Fitting a small helical binder to a membrane barrel

How does a helix get a grip on a sheet? The strands of a beta-barrel offer a curved wall of side chains, some greasy and some polar, and their backbone groups are largely occupied with one another. A binder must match that shape and compensate for any polar group it buries. Our target is an outer membrane beta-barrel protein from Flavobacterium, and our binder has 75 residues, with two helices facing the site. All structures and binding outcomes here are model predictions, not experimental findings.

Here is the target: MKKALLFAALCCFGVQSSIFAQESQPETTNEKEKPVYLYFALGANINSGFKLNDKLANAGFREIDEATPEFALGFRINIPDSKMYTDIEISGSFYDRNDGGFRTQSISSSSRLRVHYTIWENKDFMFAAGGDVSYTSYYVNLFSRNNYVDLDDLPNTMNNSHVSLRSGLFNVGPSVAFGFLRDTNFPLRINAGYDIGLTNGKWKSDFAYVDNTVKENGLGTFYVRLALWAW

And here is the starting binder: SHLEEELAILIAALMVGMHAAVPRNPQISIDTLKQFYSELFVLFVRSNIAQKEGDEEAMEQIIEELKEMREKYLN

Modelled complex:
């Protein structure tokens, strides 16, 4: 309990000090001394399964797979004279399956704040751990060769239209980082974490009223990313 | 340093712009998104190499390609 509170306080203090110190630091050519740098990352998400999948399967649609590829762009914010750093990261993930007479397309988009403590490091390696907060938006498009919507519904509700659904989850979770090749021209960092959705995550549509919807609260998502030119 | 800042701003603007565009345009195809991220990744790699080598001519070329990307994908 006290250690967790102390860690949280140090994270907040360290972030404030980093921002203030960055404005006073002289420019350098040393990559490790930069207060902020941009990185790109490639990876995958593996989730615990959308509750929406029960509705999709019952209607003959391809379920949304648990594993999806992901691309990310981030800013690493170094905190001077501290073992703490922060990542601000945005990412996207895609899924598209066209089986039988049905097609399921899914797109997700995330905004993430990651705060880590560097447990140890040397010129070649680093290991850090901490936590994330994030917001993930999900967009699902369903296409049918029959082109209708039947929500206990009349035969003439839809003419050749698709169903578009969206949801959003605020998440928290622990994460780790492992850096390597840090004393080279191409430093790499593996980030991995587990997100747990805290908000209700109700499915809605901008184009229709959604009846008998489901909530995605408690959705778990494991992520792994390879960050490029990341120390 | 002036060119390095512009590269970072353009790359970030493209990523943030696409991140914002996806919710507003549910008709964006997955193929378009794959193409966007592939092109952005290539330019990001070239940007890092050019900055490491101090190749200002390459950085200016990449900046122009990023601006063309912005017009192509984000108007």
């Amino acid at each position: 309990m006290k250690k967790a509170l102390l860690f949280a306080a140090l994270c907040c203090f360290g972030v404030q000090s980093s921002i203030f110190a960055q404005e006073s630091q002289p420019e350098t050519t040393n990559e490790k001394e930069k207060p902020v740098y941009l990185y790109f990352a490639l990876g995958a998400n593996i989730n615990s399964g959308f509750k929406l999948n029960d509705k999709l399967a019952n209607a003959g649609f391809r379920e949304i797979d648990e594993a999806t590829p992901e691309f990310a762009l981030g800013f690493r914010i170094n905190i001077p004279d501290s073992k703490m750093y922060t990542d601000i990261e945005i990412s996207g993930s895609f899924y598209d399956r066209n089986d039988g007479g049905f097609r399921t397309q899914s797109i997700s988009s995330s905004s993430r704040l990651r705060v880590h403590y560097t447990i140890w490091e040397n010129k070649d390696f680093m290991f850090a751990a901490g936590g994330d907060v994030s917001y993930t938006s999900y967009y699902v498009n369903l296409f049918s060769r029959n082109n209708y919507v039947d929500l206990d519904d009349l035969p003439n509700t839809m003419n050749n239209s698709h169903v578009s659904l969206r949801s959003g989850l605020f998440n928290v979770g622990p994460s780790v980082a492992f850096g390597f090749l840090r004393d080279t021209n191409f430093p790499l960092r593996i980030n991995a974490g587990y997100d747990i959705g805290l908000t209700n995550g109700k499915w809605k549509s901008d184009f229709a009223y959604v009846d008998n919807t489901v909530k995605e609260n408690g959705l778990g998502t494991f992520y792994v990313r390879l960050a490029l030119w990341a120390w | 340093s002036h060119l390095e800042e512009e590269l970072a701003i353009l790359i970030a603007a493209l990523m943030v712009g696409m991140h914002a565009a996806v919710p507003r345009n549910p008709q964006i195809s997955i193929d378009t998104l794959k193409q966007f991220y592939s092109e952005l990744f290539v330019l990001f790699v070239r940007s890092n190499i050019a900055q490491k080598e101090g190749d200002e001519e390459a950085m200016e070329q990449i900046i122009e390609e990023l601006k063309e990307m912005r017009e192509k994908y984000l108007n």

Each round edits the best design so far, which we call the parent sequence. Edited positions always belong to the binder.

Round one makes two edits, L to Q at position 7 in the first helix and Q to M at position 51 in the second. Neither original residue keeps in touch with the target. For this binder, the pair is predicted to hinder binding, so the parent sequence stays. The variant cannot be placed reliably, and the old contacts do not explain why.

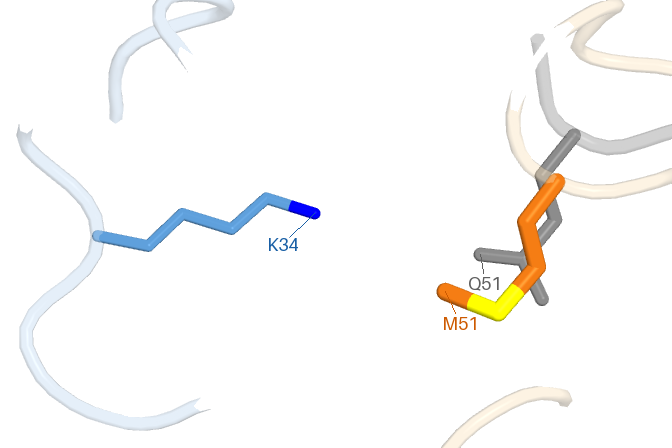
Q to M at position 51 is laid onto the earlier pose near target K34, with the old side chain gray, the new one orange and target residues blue. These views use one predicted model apiece and draw its polar contacts as dashes; some don't hold up in repeat predictions, and the text doesn't count them.

Round two is I to V at position 30, in the second helix, where isoleucine rests against target F94, D96, Q105 and I107. According to the prediction, this variant binds better than the parent sequence, and we keep it. Valine holds the same partners, and binder M15 picks up target S91. Shedding one carbon while staying branched and nonpolar may let the helix settle more comfortably.

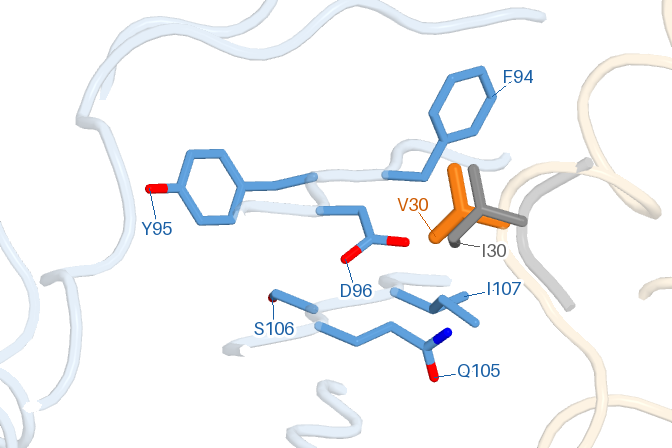
I to V at position 30 is shown with target F94, D96, Q105 and I107.

Round three combines A to Y at position 8 with Q to I at position 51. The alanine only grazes target L38, and the glutamine has no regular partner. Introducing these edits raises the predicted affinity, and both go forward. Y8 reaches target I19, L38 and F75, while I51 stays uninvolved and binder M15 lets go of S91. The ring covering nonpolar surface is the likelier cause, though neither edit is tested alone.

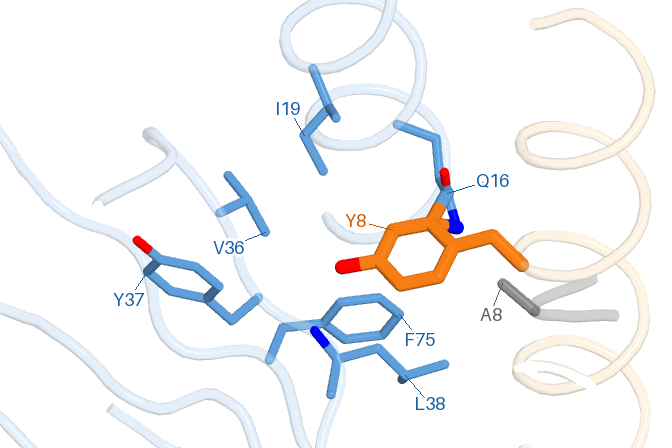
A to Y at position 8 is shown with target I19, L38 and F75.

Round four brings Y to F at position 8 and H to F at position 19. The tyrosine has the partners we just met. The histidine lies against target I90, S91 and S109, hydrogen bonding to S109 and the backbone of S91. In this variant, the modelled association is far weaker than in the parent sequence. No dependable arrangement emerges. Phenylalanine cannot make the histidine's hydrogen bonds, a plausible cost, but position 8 also loses its hydroxyl.

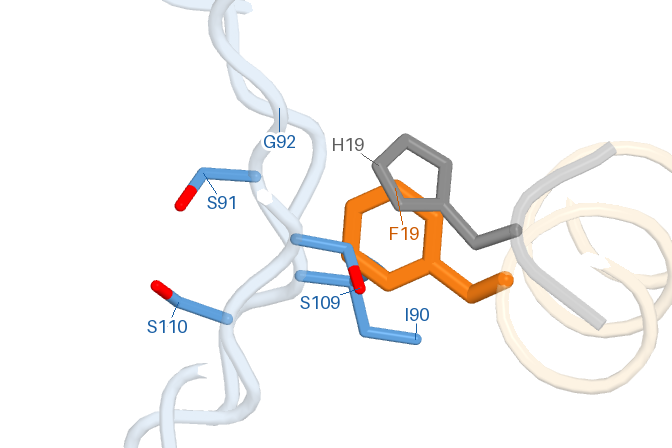
H to F at position 19 is shown with target I90, S91 and S109.

Round five tries K to V at position 34 and L to I at position 40, whose original residues touch target F94 and F40, respectively. These edits are predicted to hinder binding severely. The binder's placement becomes uncertain. Both new side chains branch close to the backbone, which might strain the second helix or shorten its reach.

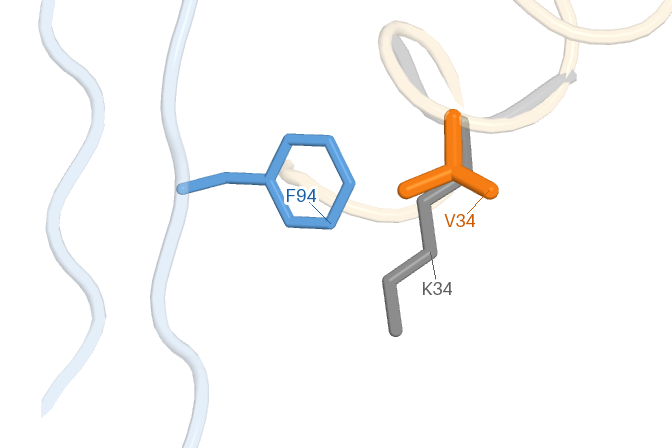
K to V at position 34 is laid onto the earlier pose beside target F94.

Round six pairs P to M at position 23 with V to E at position 30. Proline touches target Y139, and valine sits among F94, D96, Q105 and I107. The prediction has this variant binding far worse than the parent sequence. It yields no trustworthy structure. A glutamate partly buried beside the acidic D96 is a reasonable suspect, although the methionine may contribute.

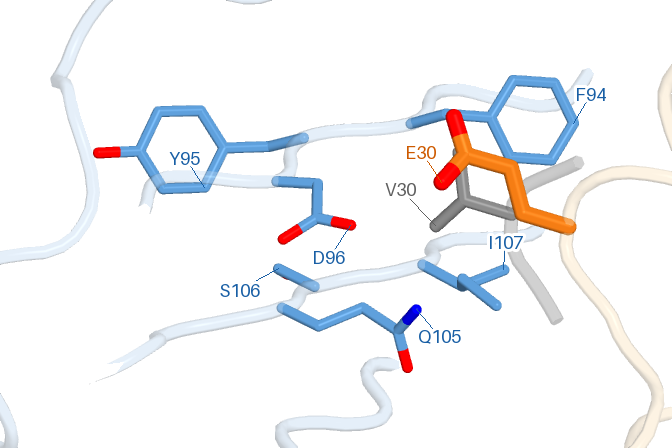
V to E at position 30 is shown with target F94, D96, Q105 and I107.

Round seven takes Y to F at position 8 together with F to V at position 41. Y8 meets target I19, L38 and F75, while binder F41 meets target F40 and L228. Introducing the pair sharply lowers the predicted affinity. The model cannot settle on a complex. Valine could leave a gap where the ring was, but Y to F appears in both this round and round four, so the missing hydroxyl may matter too.

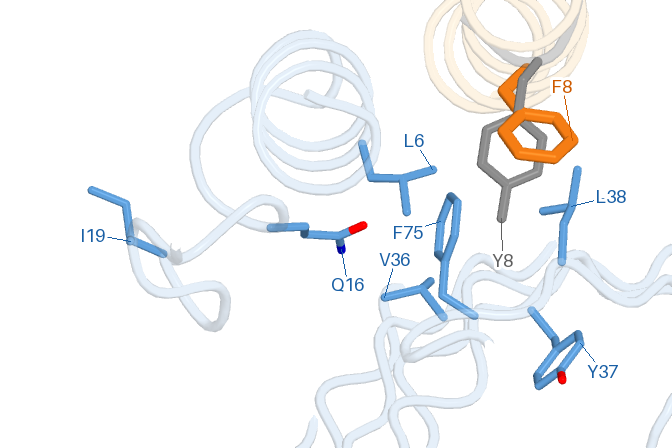
Y to F at position 8 is shown with target I19, L38 and F75.

Round eight makes L to E at position 33 and K to E at position 52. Leucine contacts target I107, and lysine contacts target N185. Here the computed attachment is far weaker than in the parent sequence. There is no reliable geometry to inspect. Setting a charge against the greasy I107 is probably costly, though we cannot separate that from the charge reversal at 52.

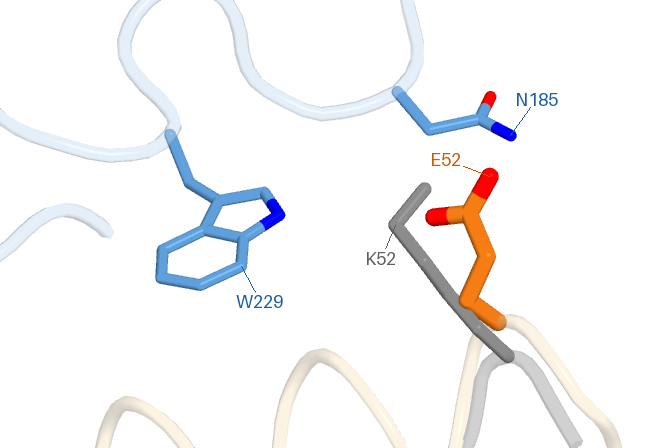
K to E at position 52 is shown with target N185 and W229.

Round nine is a single edit, V to F at position 30, again among target F94, D96, Q105 and I107. For this binder, it is predicted to hinder binding greatly. The variant finds no convincing fit. With valine ahead of isoleucine and phenylalanine far behind, we can infer that space here is tight.

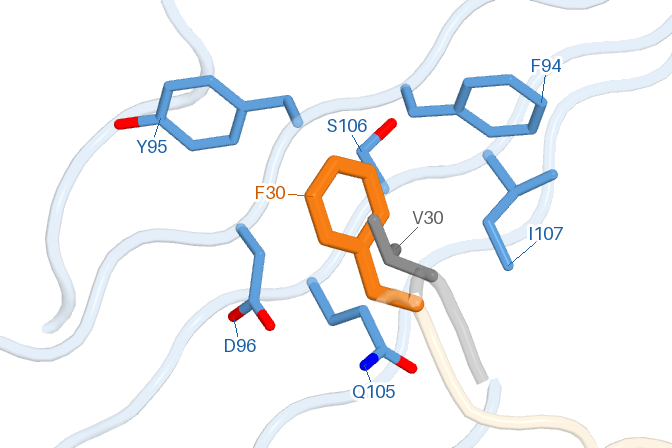
V to F at position 30 is shown with target F94, D96, Q105 and I107.

Round ten joins E to K at position 4, which has no lasting target partner, with P to A at position 23, which touches target Y139. According to the prediction, this variant binds far better, and it becomes the parent sequence. A23 contacts target M1 and makes a backbone hydrogen bond to R166. In the adjoining stretch, binder Q27 meets target H162, and the backbone of binder I28 bonds to target Q105. K4 lands near target K34, hardly an attractive pairing. Removing proline's rigid ring may let the end of the helix adjust, though the edits are not separated.

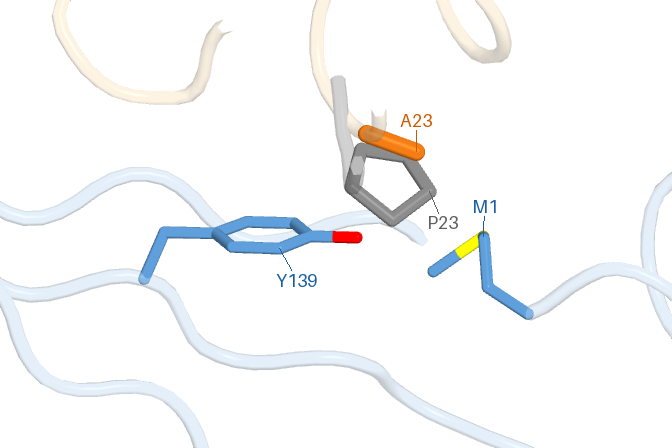
P to A at position 23 is shown with target M1 and Y139.

Round eleven is F to M at position 44, where the ring covers target L38, Y39, F40 and L228. Introducing methionine greatly lowers the predicted affinity. It touches only L38 and L73. Binder L33 gains target F94, but binder M15, H19 and L40 each lose a partner. A flexible chain seems a poor substitute for a broad, flat ring.

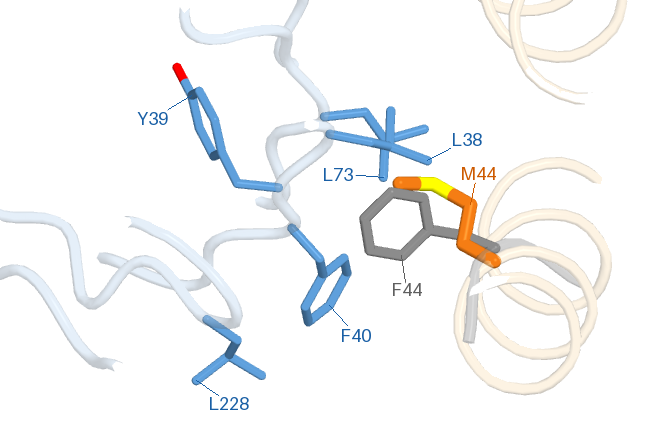
F to M at position 44 is shown with target L38, Y39, F40, L73 and L228.

Round twelve is K to S at position 34, where lysine leans on target F94. In this variant, the predicted hold is weaker than in the parent sequence. Serine still touches F94, and other binder residues even add contacts, so these do not explain the result. Perhaps lysine's long carbon chain covers the ring better or steadies the helix.

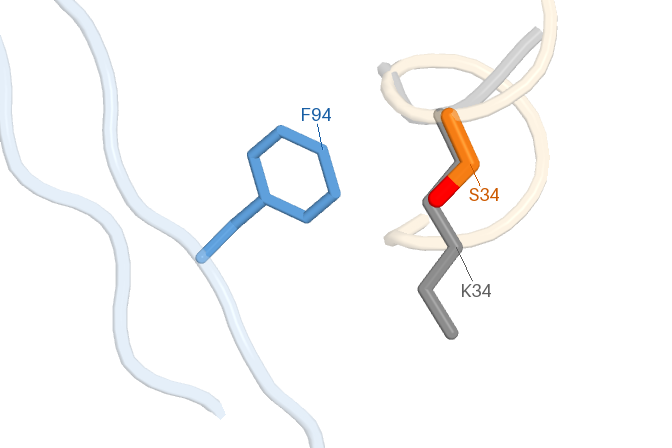
K to S at position 34 is shown with target F94.

Round thirteen is I to T at position 9, which just brushes target Q16. The edit is predicted to be about neutral for binding, and the parent sequence stays. Threonine brushes Q16 too, suggesting that this peripheral spot tolerates added polarity.

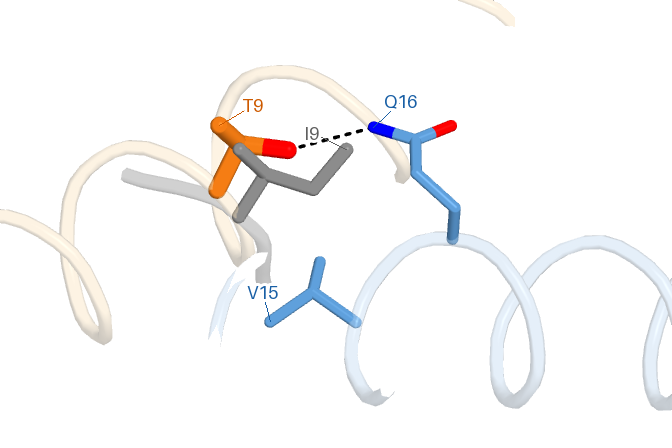
I to T at position 9 is shown with target V15 and Q16.

Round fourteen combines K to Q at position 4 with Q to F at position 27. Lysine sits near the like charge of target K34, and glutamine, in the binder's loop, touches and hydrogen bonds to target H162. The prediction has this variant binding worse than the parent sequence. Q4 skims target Q22. F27 spreads over H162, S164 and F207, while binder P26 trades Y139 for F207. The added surface may not repay the lost hydrogen bond.

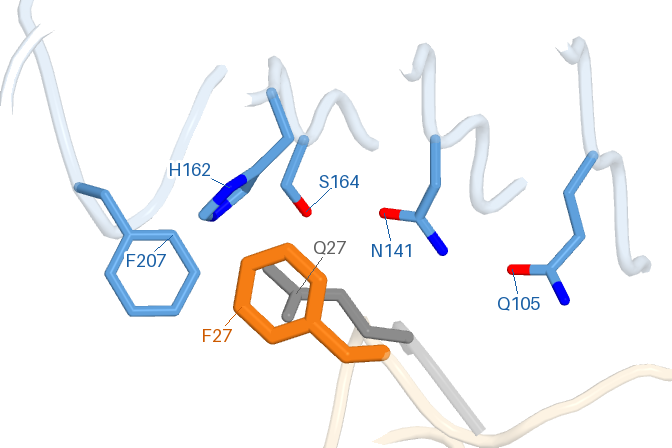
Q to F at position 27 is shown with target H162, S164 and F207.

Round fifteen brings P to W at position 26 and I to S at position 49. The loop proline rests on target Y139, with its backbone bonded to N141, while the isoleucine is free of the target. Introducing both lowers the predicted affinity. Neither new residue engages the target, binder Q27 and I28 lose their hydrogen bonds, and binder D31 nears the like charge of target D96. Proline probably helps shape this loop.

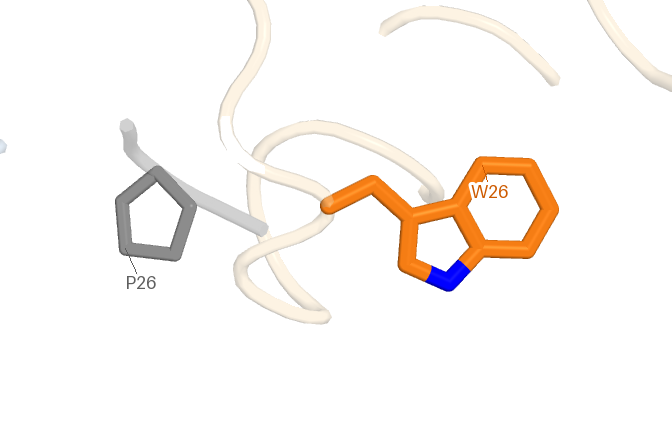
P to W at position 26 is shown with the old binder laid onto the new pose and no target residue near enough to draw.

Round sixteen pairs A to S at position 23 with Q to F at position 27. Alanine touches target M1 and bonds through its backbone to R166, and glutamine bonds to H162. In this variant, the modelled interaction is weaker than in the parent sequence. S23 keeps the R166 bond but loses M1, and F27 contacts N141, H162, S164 and F207. Both variants carrying F27 fall behind, which hints that a polar side chain suits this spot.

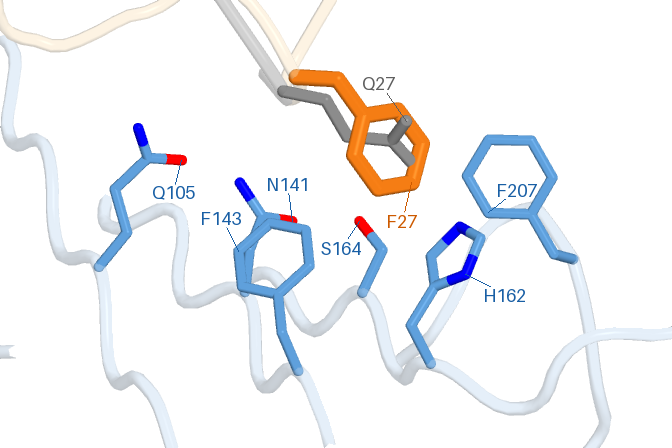
Q to F at position 27 is shown with target N141, H162, S164 and F207.

Round seventeen makes E to D at position 5 and F to Y at position 44. Glutamate touches target I19, and phenylalanine covers L38, Y39, F40 and L228. Together, the edits are predicted to help binding, and both enter the parent sequence. D5 leaves the target. Y44 lies against Y39, F40 and W229 and hydrogen bonds to the backbone of F40 and L228. Binder F41 gains target L42, while binder I28 loses its bond to Q105. A ring anchored by its hydroxyl is the likely advantage, though D5 may contribute.

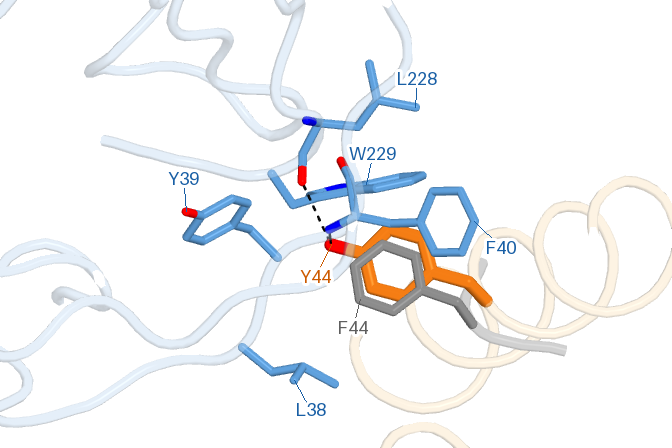
F to Y at position 44 is shown with target Y39, F40, L228 and W229.

Round eighteen tries M to L at position 15 and Y to F at position 44. Methionine contacts target A72, L73 and I90, and tyrosine holds the contacts and backbone bonds just described. According to the prediction, this variant binds far worse than the parent sequence. L15 misses A72, and F44 touches L38, Y39 and F40 without hydrogen bonds. Binder L40 and F41 each lose a partner, despite gains along the first helix. Losing the hydroxyl and losing methionine's reach could both matter.

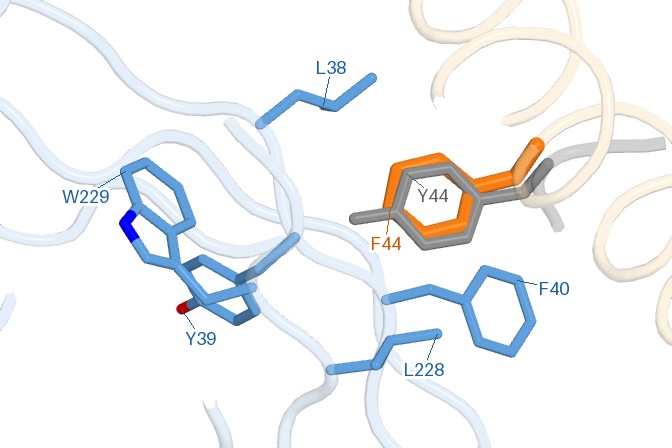
Y to F at position 44 is shown with target L38, Y39, F40, L228 and W229.

The best design overall comes from round seventeen. It carries K4, D5, Y8, A23, V30, Y44 and I51, has a confidently modelled interface, and is predicted to bind far better than the start.

Its sequence is: SHLKDELYILIAALMVGMHAAVARNPQISVDTLKQFYSELFVLYVRSNIAIKEGDEEAMEQIIEELKEMREKYLN

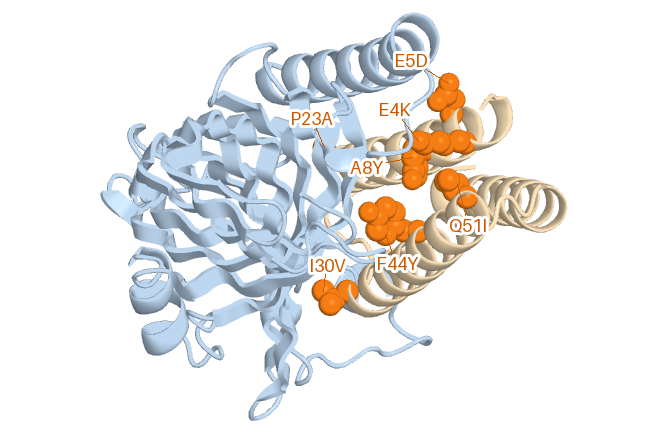
The final complex has the target in pale blue, the binder in pale orange and side chains that differ from the start as orange spheres.

So what does this target want? The predictions favor a broad nonpolar face with well-placed hydrogen bonds. On the binder's first helix, that means Y8 against target L38, nonpolar I11, A12 and M15 across target L73, F75 and I90, and H19 bonding to target S109. Near the turn, they favor alanine at 23, proline at 26 and glutamine at 27, although the evidence there comes from paired edits.

On the second helix, the clearest preferences are a small, branched side chain at 30 and an aromatic ring at 44, with tyrosine able to bond to the target backbone. Binder L33, the long K34 and Y37 cover the patch around target I107 and F94, while binder L40 and F41 meet target F40. The predictions argue against bulk at 30, methionine at 44 and serine at 34, and more tentatively against acids at 30 or 33 and phenylalanine in place of a side chain that hydrogen bonds. Extra contacts alone do not ensure a better prediction.